Student: What surface of dihydrofolate reductase does this minibinder cover?

Tutor: Mostly a patch near the enzyme's C-terminus, where strands and a short helix present hydrophobic side chains bordered by charged ones. Every structure and binding outcome here comes from computation, not experiment.

Student: The target sequence is: MADVRSICAIGKRGQLGLHGVLPWEGNTDPDFVADVARFFDITRGHVIVTGPRTYASFPKWAFLDRTIVEIRSHMTPEQVLAPFHDRVVYIGGGPSVWTAYAHLIRHWDINRLPYDGDADTWFDPAWLVAAGPA

The starting binder, 73 residues long, is: MKLSEKEERELESMFNLLMLFIDYFSKQGPEMEKTNPAKYEAMKKLVKEFKSFEKKHGLDQQEVRDIIAERQQ

Round 1 makes F15E, G29T and A69E in the binder. What happens?

Tutor: They are predicted to destabilize the complex severely, leaving no reliable pose. Binder F15 and A69 originally rest against target R13, while the G29 backbone hydrogen-bonds to target H107. Glutamate can pair with arginine, but there are no trustworthy new contacts to examine.

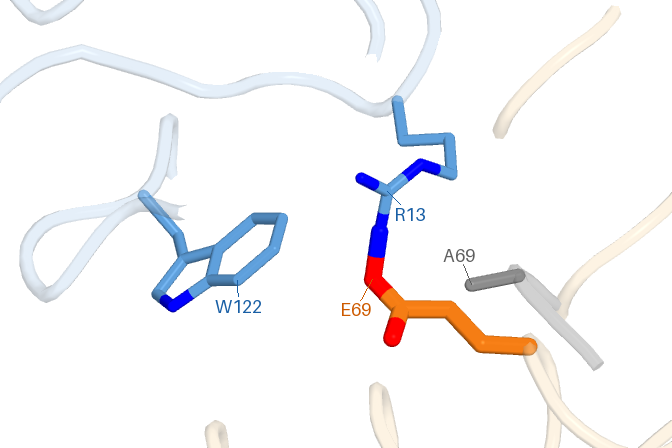
Binder A69E is shown near target R13 and W122, with the old side chain gray, the new one orange and target residues blue. Only one of the repeated predictions is pictured each time, with dashes for its possible hydrogen bonds; some don't hold up in repeat predictions, and the text doesn't count them.

Student: Round 2 returns to the start with S26H and Q61H.

Tutor: That pair is computed to be strongly unfavorable. Binder S26 hydrogen-bonds to the backbone of target W108 and I110, whereas H26 bonds only to I110. H61 just grazes target W122, and binder I22 loses target L128. A ring may fit poorly where serine approaches the strand.

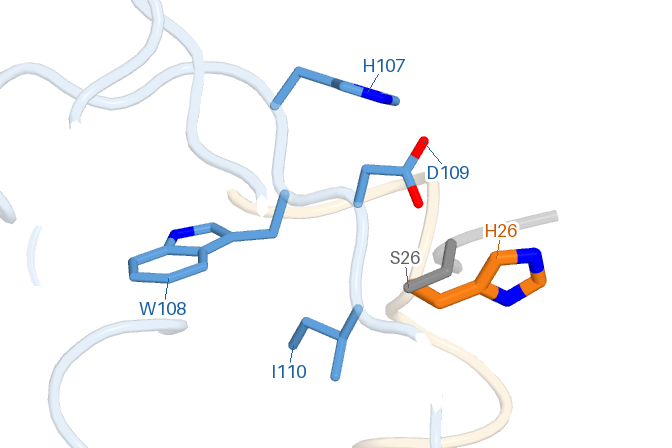
Binder S26H is shown with target H107, W108, D109 and I110.

Student: What about F15M and P30I in round 3?

Tutor: They are predicted to be harmless but no help, so the start remains the running best. M15 loses target R13, and I30 loses target R5 and only brushes H107. A new backbone hydrogen bond from binder M32 to target R106 may compensate.

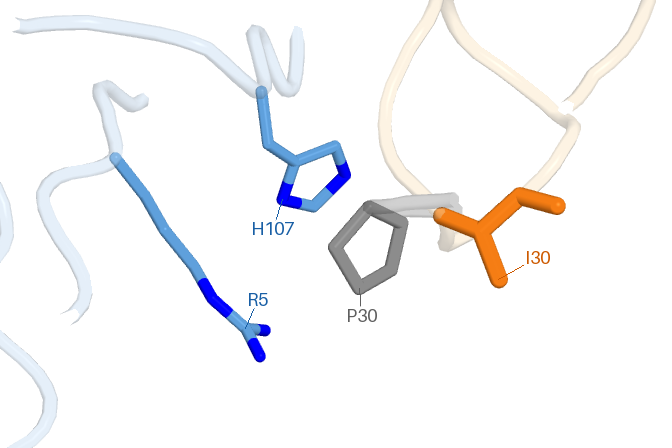
Binder P30I is shown with target R5 and H107.

Student: Round 4 tries I22R, K51R and R65P.

Tutor: This variant is far less likely to bind, by the model, and has no dependable placement. Binder I22 normally nestles against target I110, F123 and L128, poor company for a charge. Proline may also disrupt binder helix 3, though K51R preserves the charge that pairs with target D124.

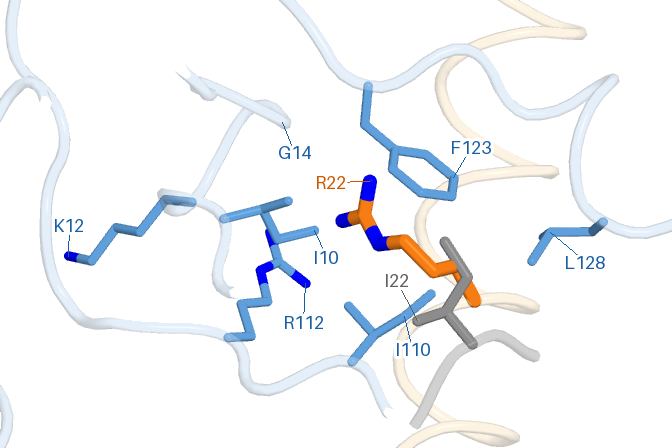
Binder I22R is shown with target I10, I110, F123 and L128.

Student: And round 5, with E33P, Q61D and R65H?

Tutor: These are predicted to stabilize the complex, and all three enter the running best. Binder position 33 trades a salt bridge with target R106 for contact with P133. D61 and H65 still lie against target W122, although the arginine's hydrogen bonds to the target backbone disappear. Binder M43 gains target V129. Better packing may outweigh the lost polar contacts, but no mutation can be credited alone.

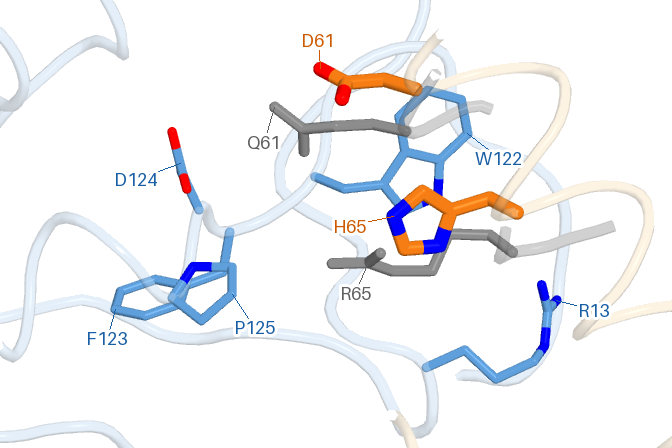
Binder R65H and Q61D are shown with target R13, W122 and F123.

Student: Round 6 adds D61E, I68P and A69S to that design.

Tutor: The set is predicted to be very harmful. E61 leaves target W122, and the binder adopts a different pose, with positions 68 and 69 skimming target L22, T54 and S57 instead of resting on R13. Proline, lacking a backbone amide hydrogen, plausibly disturbs helix 3.

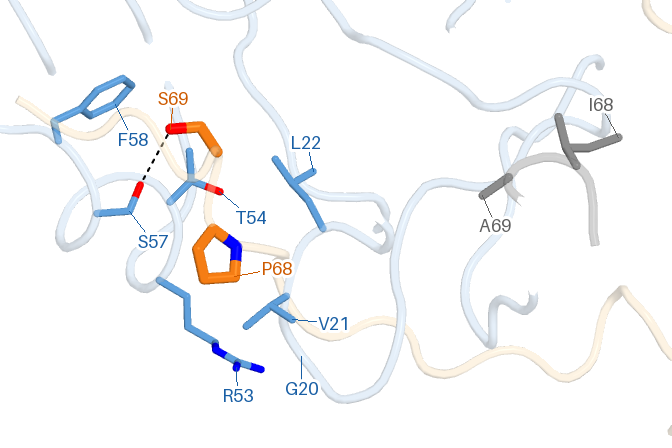
Binder I68P and A69S are shown near target L22, T54 and S57, with the old binder overlaid on the variant's pose.

Student: How do Y40F and K51Y fare in round 7?

Tutor: They are computed to be favorable, and both are carried forward. Binder Y40 only brushes target L128 and V129, whereas F40 settles against V129; dropping the hydroxyl may suit that nonpolar neighbor. Y51 replaces a salt bridge to target D124 with a hydrogen bond, and binder S26 picks up a bond to the backbone of target W108.

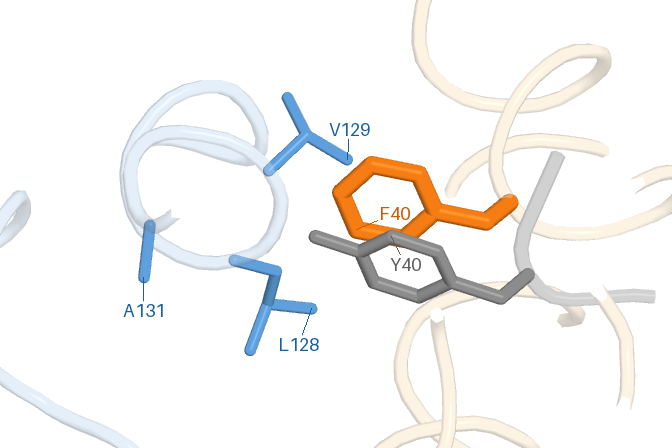
Binder Y40F is shown with target L128, V129 and A131.

Student: Round 8 brings F15Q, I22Y and H65W.

Tutor: The model makes binding much less likely. Q15 hydrogen-bonds to the backbone of target R13, and the larger rings reach target I10 and D118. However, binder F40 and M43 both lose target V129, so the added bulk may lever helix 2 away.

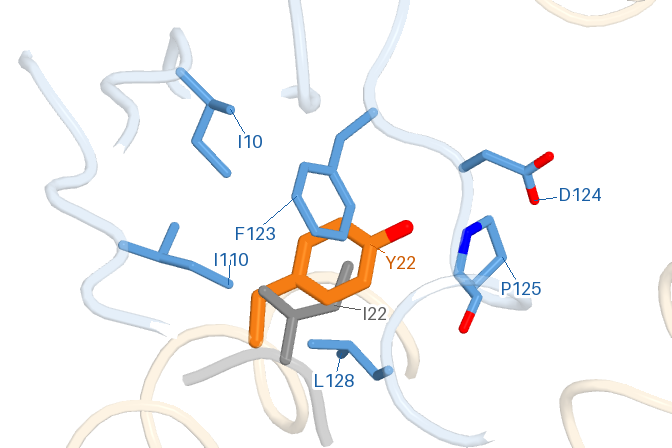
Binder I22Y is shown with target I10, F123, P125 and L128.

Student: What do E7Q, M19D and M32Y do in round 9?

Tutor: They are predicted to be helpful and join the running best. D19 swaps methionine's packing for a salt bridge with target R112. Unlike M32, which has no stable partner, Y32 lies against target R106, H107, W108 and L128 and hydrogen-bonds to the L128 backbone. Binder E31 also gains a salt bridge and a backbone hydrogen bond with target R106, while binder S26 loses its hydrogen bonds. Position 7 stays off the interface, so the other two mutations seem the likelier contributors.

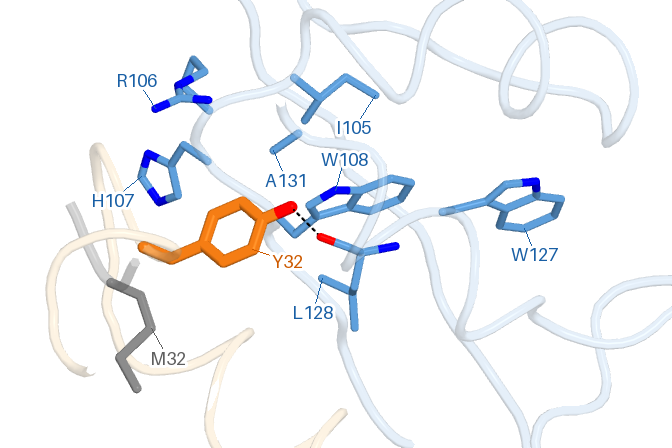
Binder M32Y is shown with target R106, H107, W108 and L128.

Student: Round 10 makes G29A and F40V.

Tutor: A large destabilization of the complex is predicted. V40 still meets target V129 and position 29 remains marginal, but binder E31 loses its hold on target R106. Glycine may permit a loop shape that alanine resists, or valine may support the loop less well.

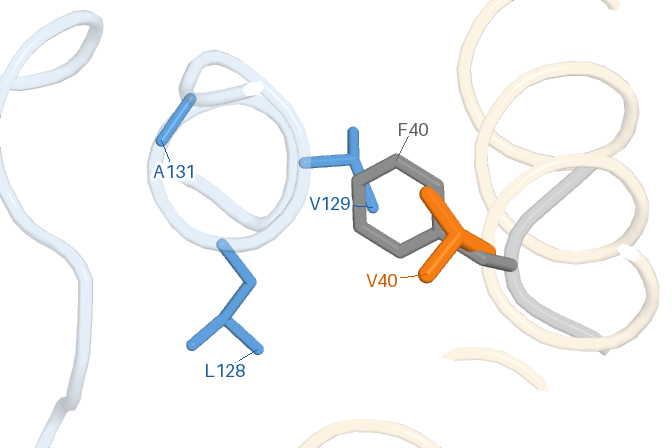
Binder F40V is shown with target L128, V129 and A131.

Student: And F25Y, Y32W and F40L in round 11?

Tutor: That combination is computed to be unfavorable. Y25 gains target W108 and L128, and L40 keeps V129 while reaching G132 and P133. Yet W32 retains none of the tyrosine's steady contacts, and binder E31 loses its backbone bond to target R106. The gains apparently cannot repay those loop losses.

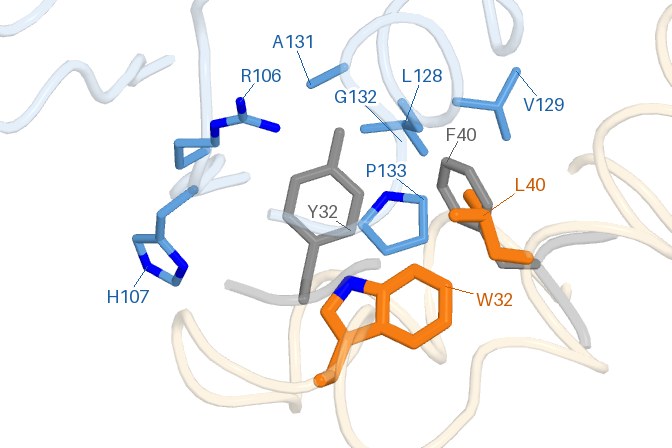
Binder Y32W and F40L are shown with target R106, H107, L128, V129 and P133.

Student: Round 12 tries I22D, V47L and Q62G.

Tutor: These are predicted to be severely harmful, with no credible pose. In the running best, I22 meets target F123, P125 and L128, V47 meets the target helix, and Q62 meets target W122. Burying aspartate is probably costly, and glycine removes a packing side chain while potentially loosening helix 3.

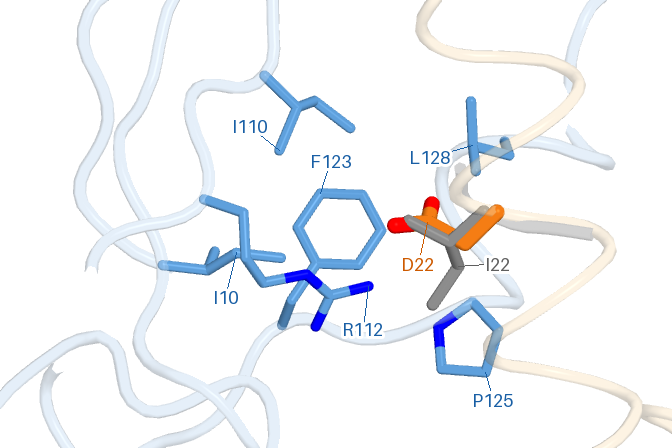
Binder I22D is overlaid on the earlier design's pose, with target F123, P125 and L128.

Student: What follows from P30Q and I68E in round 13?

Tutor: The variant is less likely to bind, by the model. E68 makes fuller contact with target R13, but binder F15 loses it. Q30 only skims target H107, where proline sits closely, and binder E31 loses its backbone bond to target R106. Since replacing P30 is tolerated in round 3, any need for proline may depend on the newer loop contacts.

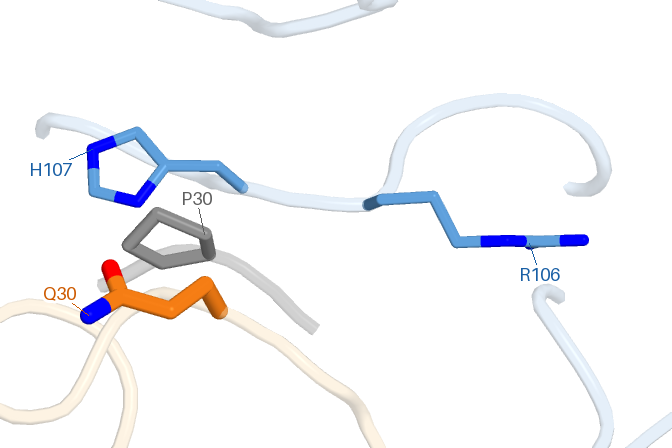
Binder P30Q is shown with target R106 and H107.

Student: Round 14 combines G29R, M43W and H65Y.

Tutor: The result is computed to be highly unfavorable, and no convincing pose emerges. M43 normally fits against target P125, L128 and V129, where tryptophan may be too large. R29 could bring positive charge near target R106, and Y65 enlarges the ring facing target W122. These possible causes cannot be separated.

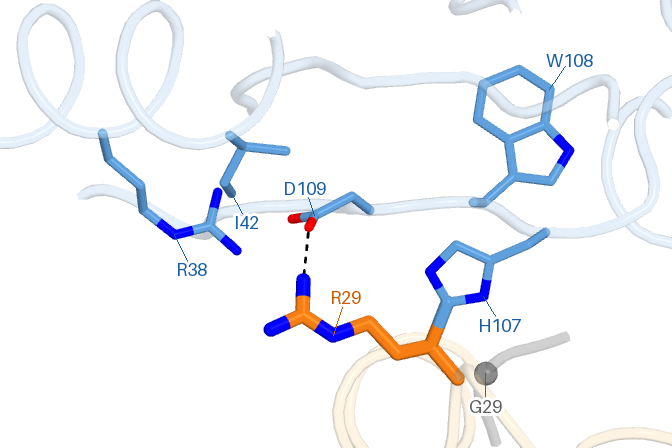
Binder G29R is shown with target R38, H107, W108 and D109.

Student: How about P30Q, Y32N and F40W in round 15?

Tutor: They are predicted to destabilize the complex greatly. W40 keeps target V129 and adds G132 and P133, but Q30 and N32 have no lasting contacts, and binder E31 releases target R106. Asparagine probably cannot fill the space that tyrosine spans.

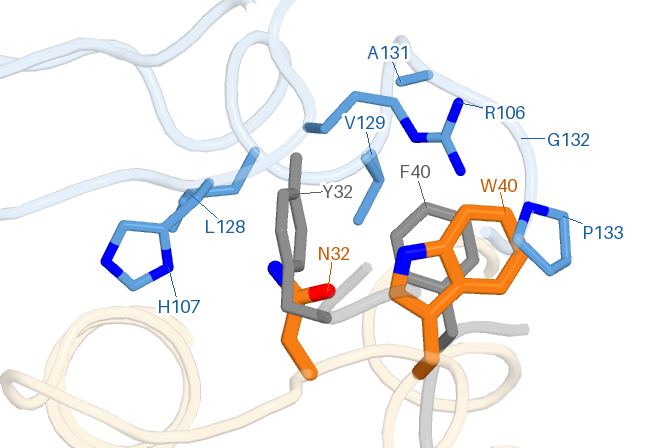
Binder Y32N and F40W are shown with target R106, H107, L128, V129 and P133.

Student: Round 16 makes I22W, D23E and E31I.

Tutor: Binding becomes far less likely, by the model. E23 preserves the salt bridge to target R112, but I31 cannot form one with target R106. W22 keeps its hydrophobic partners, yet binder Y32 loses its bond to target L128 and binder M43 loses target P125, which suggests crowding.

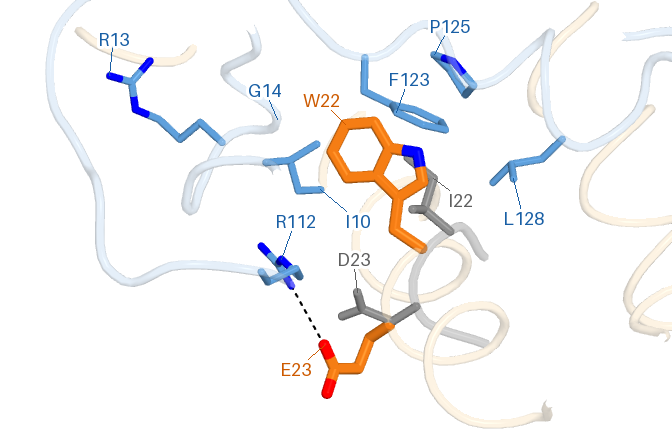
Binder I22W and D23E are shown with target R112, F123, P125 and L128.

Student: And L18F, D23Y and F40V in round 17?

Tutor: Those are predicted to be very harmful. F18 still rests on target P125, but Y23 forfeits the salt bridge to target R112, and V40 hardly reaches target V129. Binder E31 also loses its backbone bond to target R106. Lost charge pairing and thinner packing may both contribute.

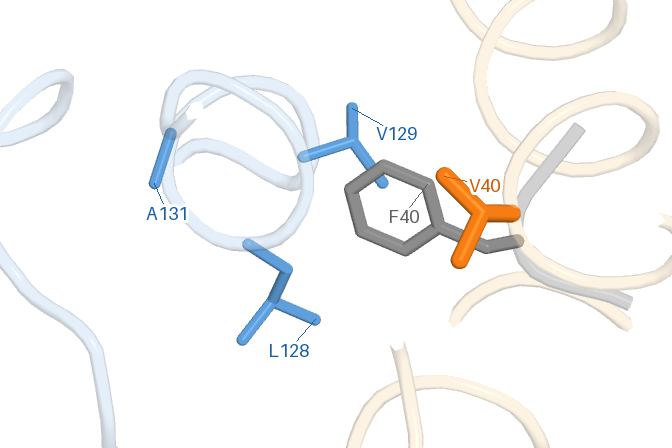
Binder F40V is shown beside target L128, V129 and A131.

Student: Round 18 tries F40S, K44N and H65K.

Tutor: They are computed to be strongly unfavorable, leaving the binder's placement uncertain. F40 and K44 normally cover target V129, which shorter polar side chains probably cannot do. K65 also removes the ring that lies against target W122.

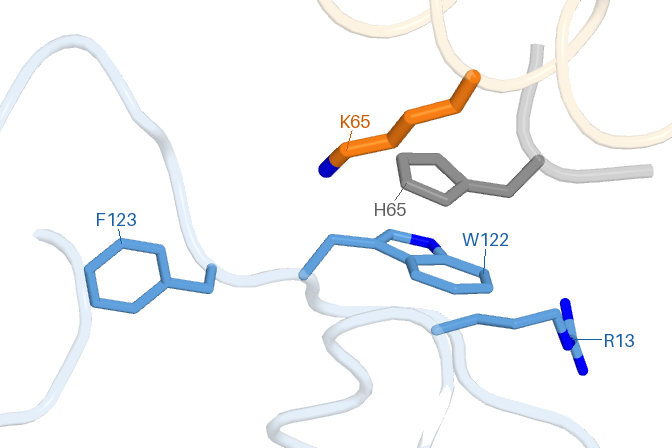
Binder H65K is shown with target R13, W122 and F123.

Student: What about H65L and A69E in round 19?

Tutor: The pair is predicted to destabilize the complex, so the running best stands. L65 keeps target W122, and E69 adds a salt bridge to target R13, while binder F15 loses that arginine. The contacts do not clearly explain why this exchange costs more than it gains.

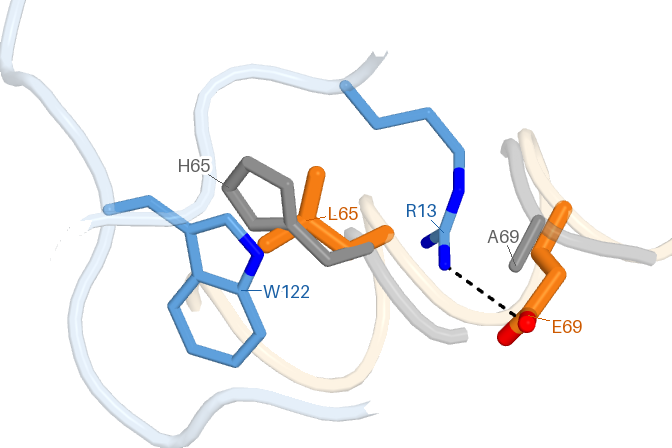
Binder H65L and A69E are shown with target R13 and W122.

Student: Which design is best overall?

Tutor: The one from round 9, carrying E7Q, M19D, M32Y, E33P, Y40F, K51Y, Q61D and R65H. By the model, it is far more likely to bind than the start, and its interface is confidently predicted.

Its sequence is: MKLSEKQERELESMFNLLDLFIDYFSKQGPEYPKTNPAKFEAMKKLVKEFYSFEKKHGLDDQEVHDIIAERQQ

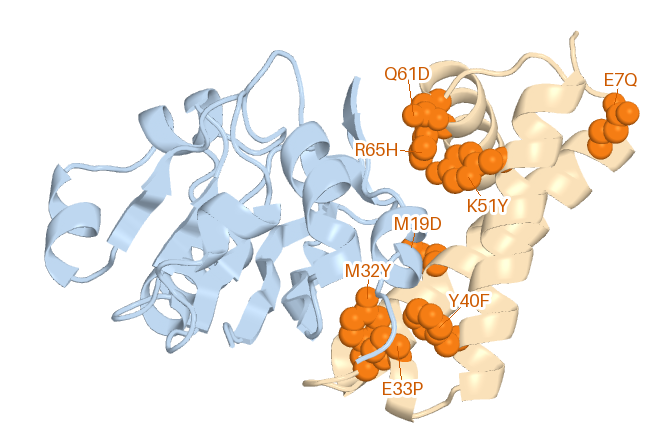
The whole final complex is shown with the target pale blue, the binder pale orange and side chains that differ from the start as orange spheres.

Student: So what does this target want from a binder?

Tutor: The predictions favor a closely fitted hydrophobic center, with binder L18, I22, F40, M43 and V47 covering target F123, P125, L128 and V129. Around it, they favor acids at binder positions 19 and 23 for target R112, and at 31 for target R106. Tyrosine at binder position 32 spans the target's strand and helix, and another at 51 hydrogen-bonds to target D124. Binder D61, Q62 and H65 cover target W122, while binder F15 and A69 meet target R13.

Because mutations come in groups, preferences at single positions remain inferences. Still, the predictions argue against charge or large rings at binder position 22, prolines in helix 3, and replacing Y32 or F40. They also disfavor gaining contacts elsewhere at the expense of the binder loop's hold on target R106.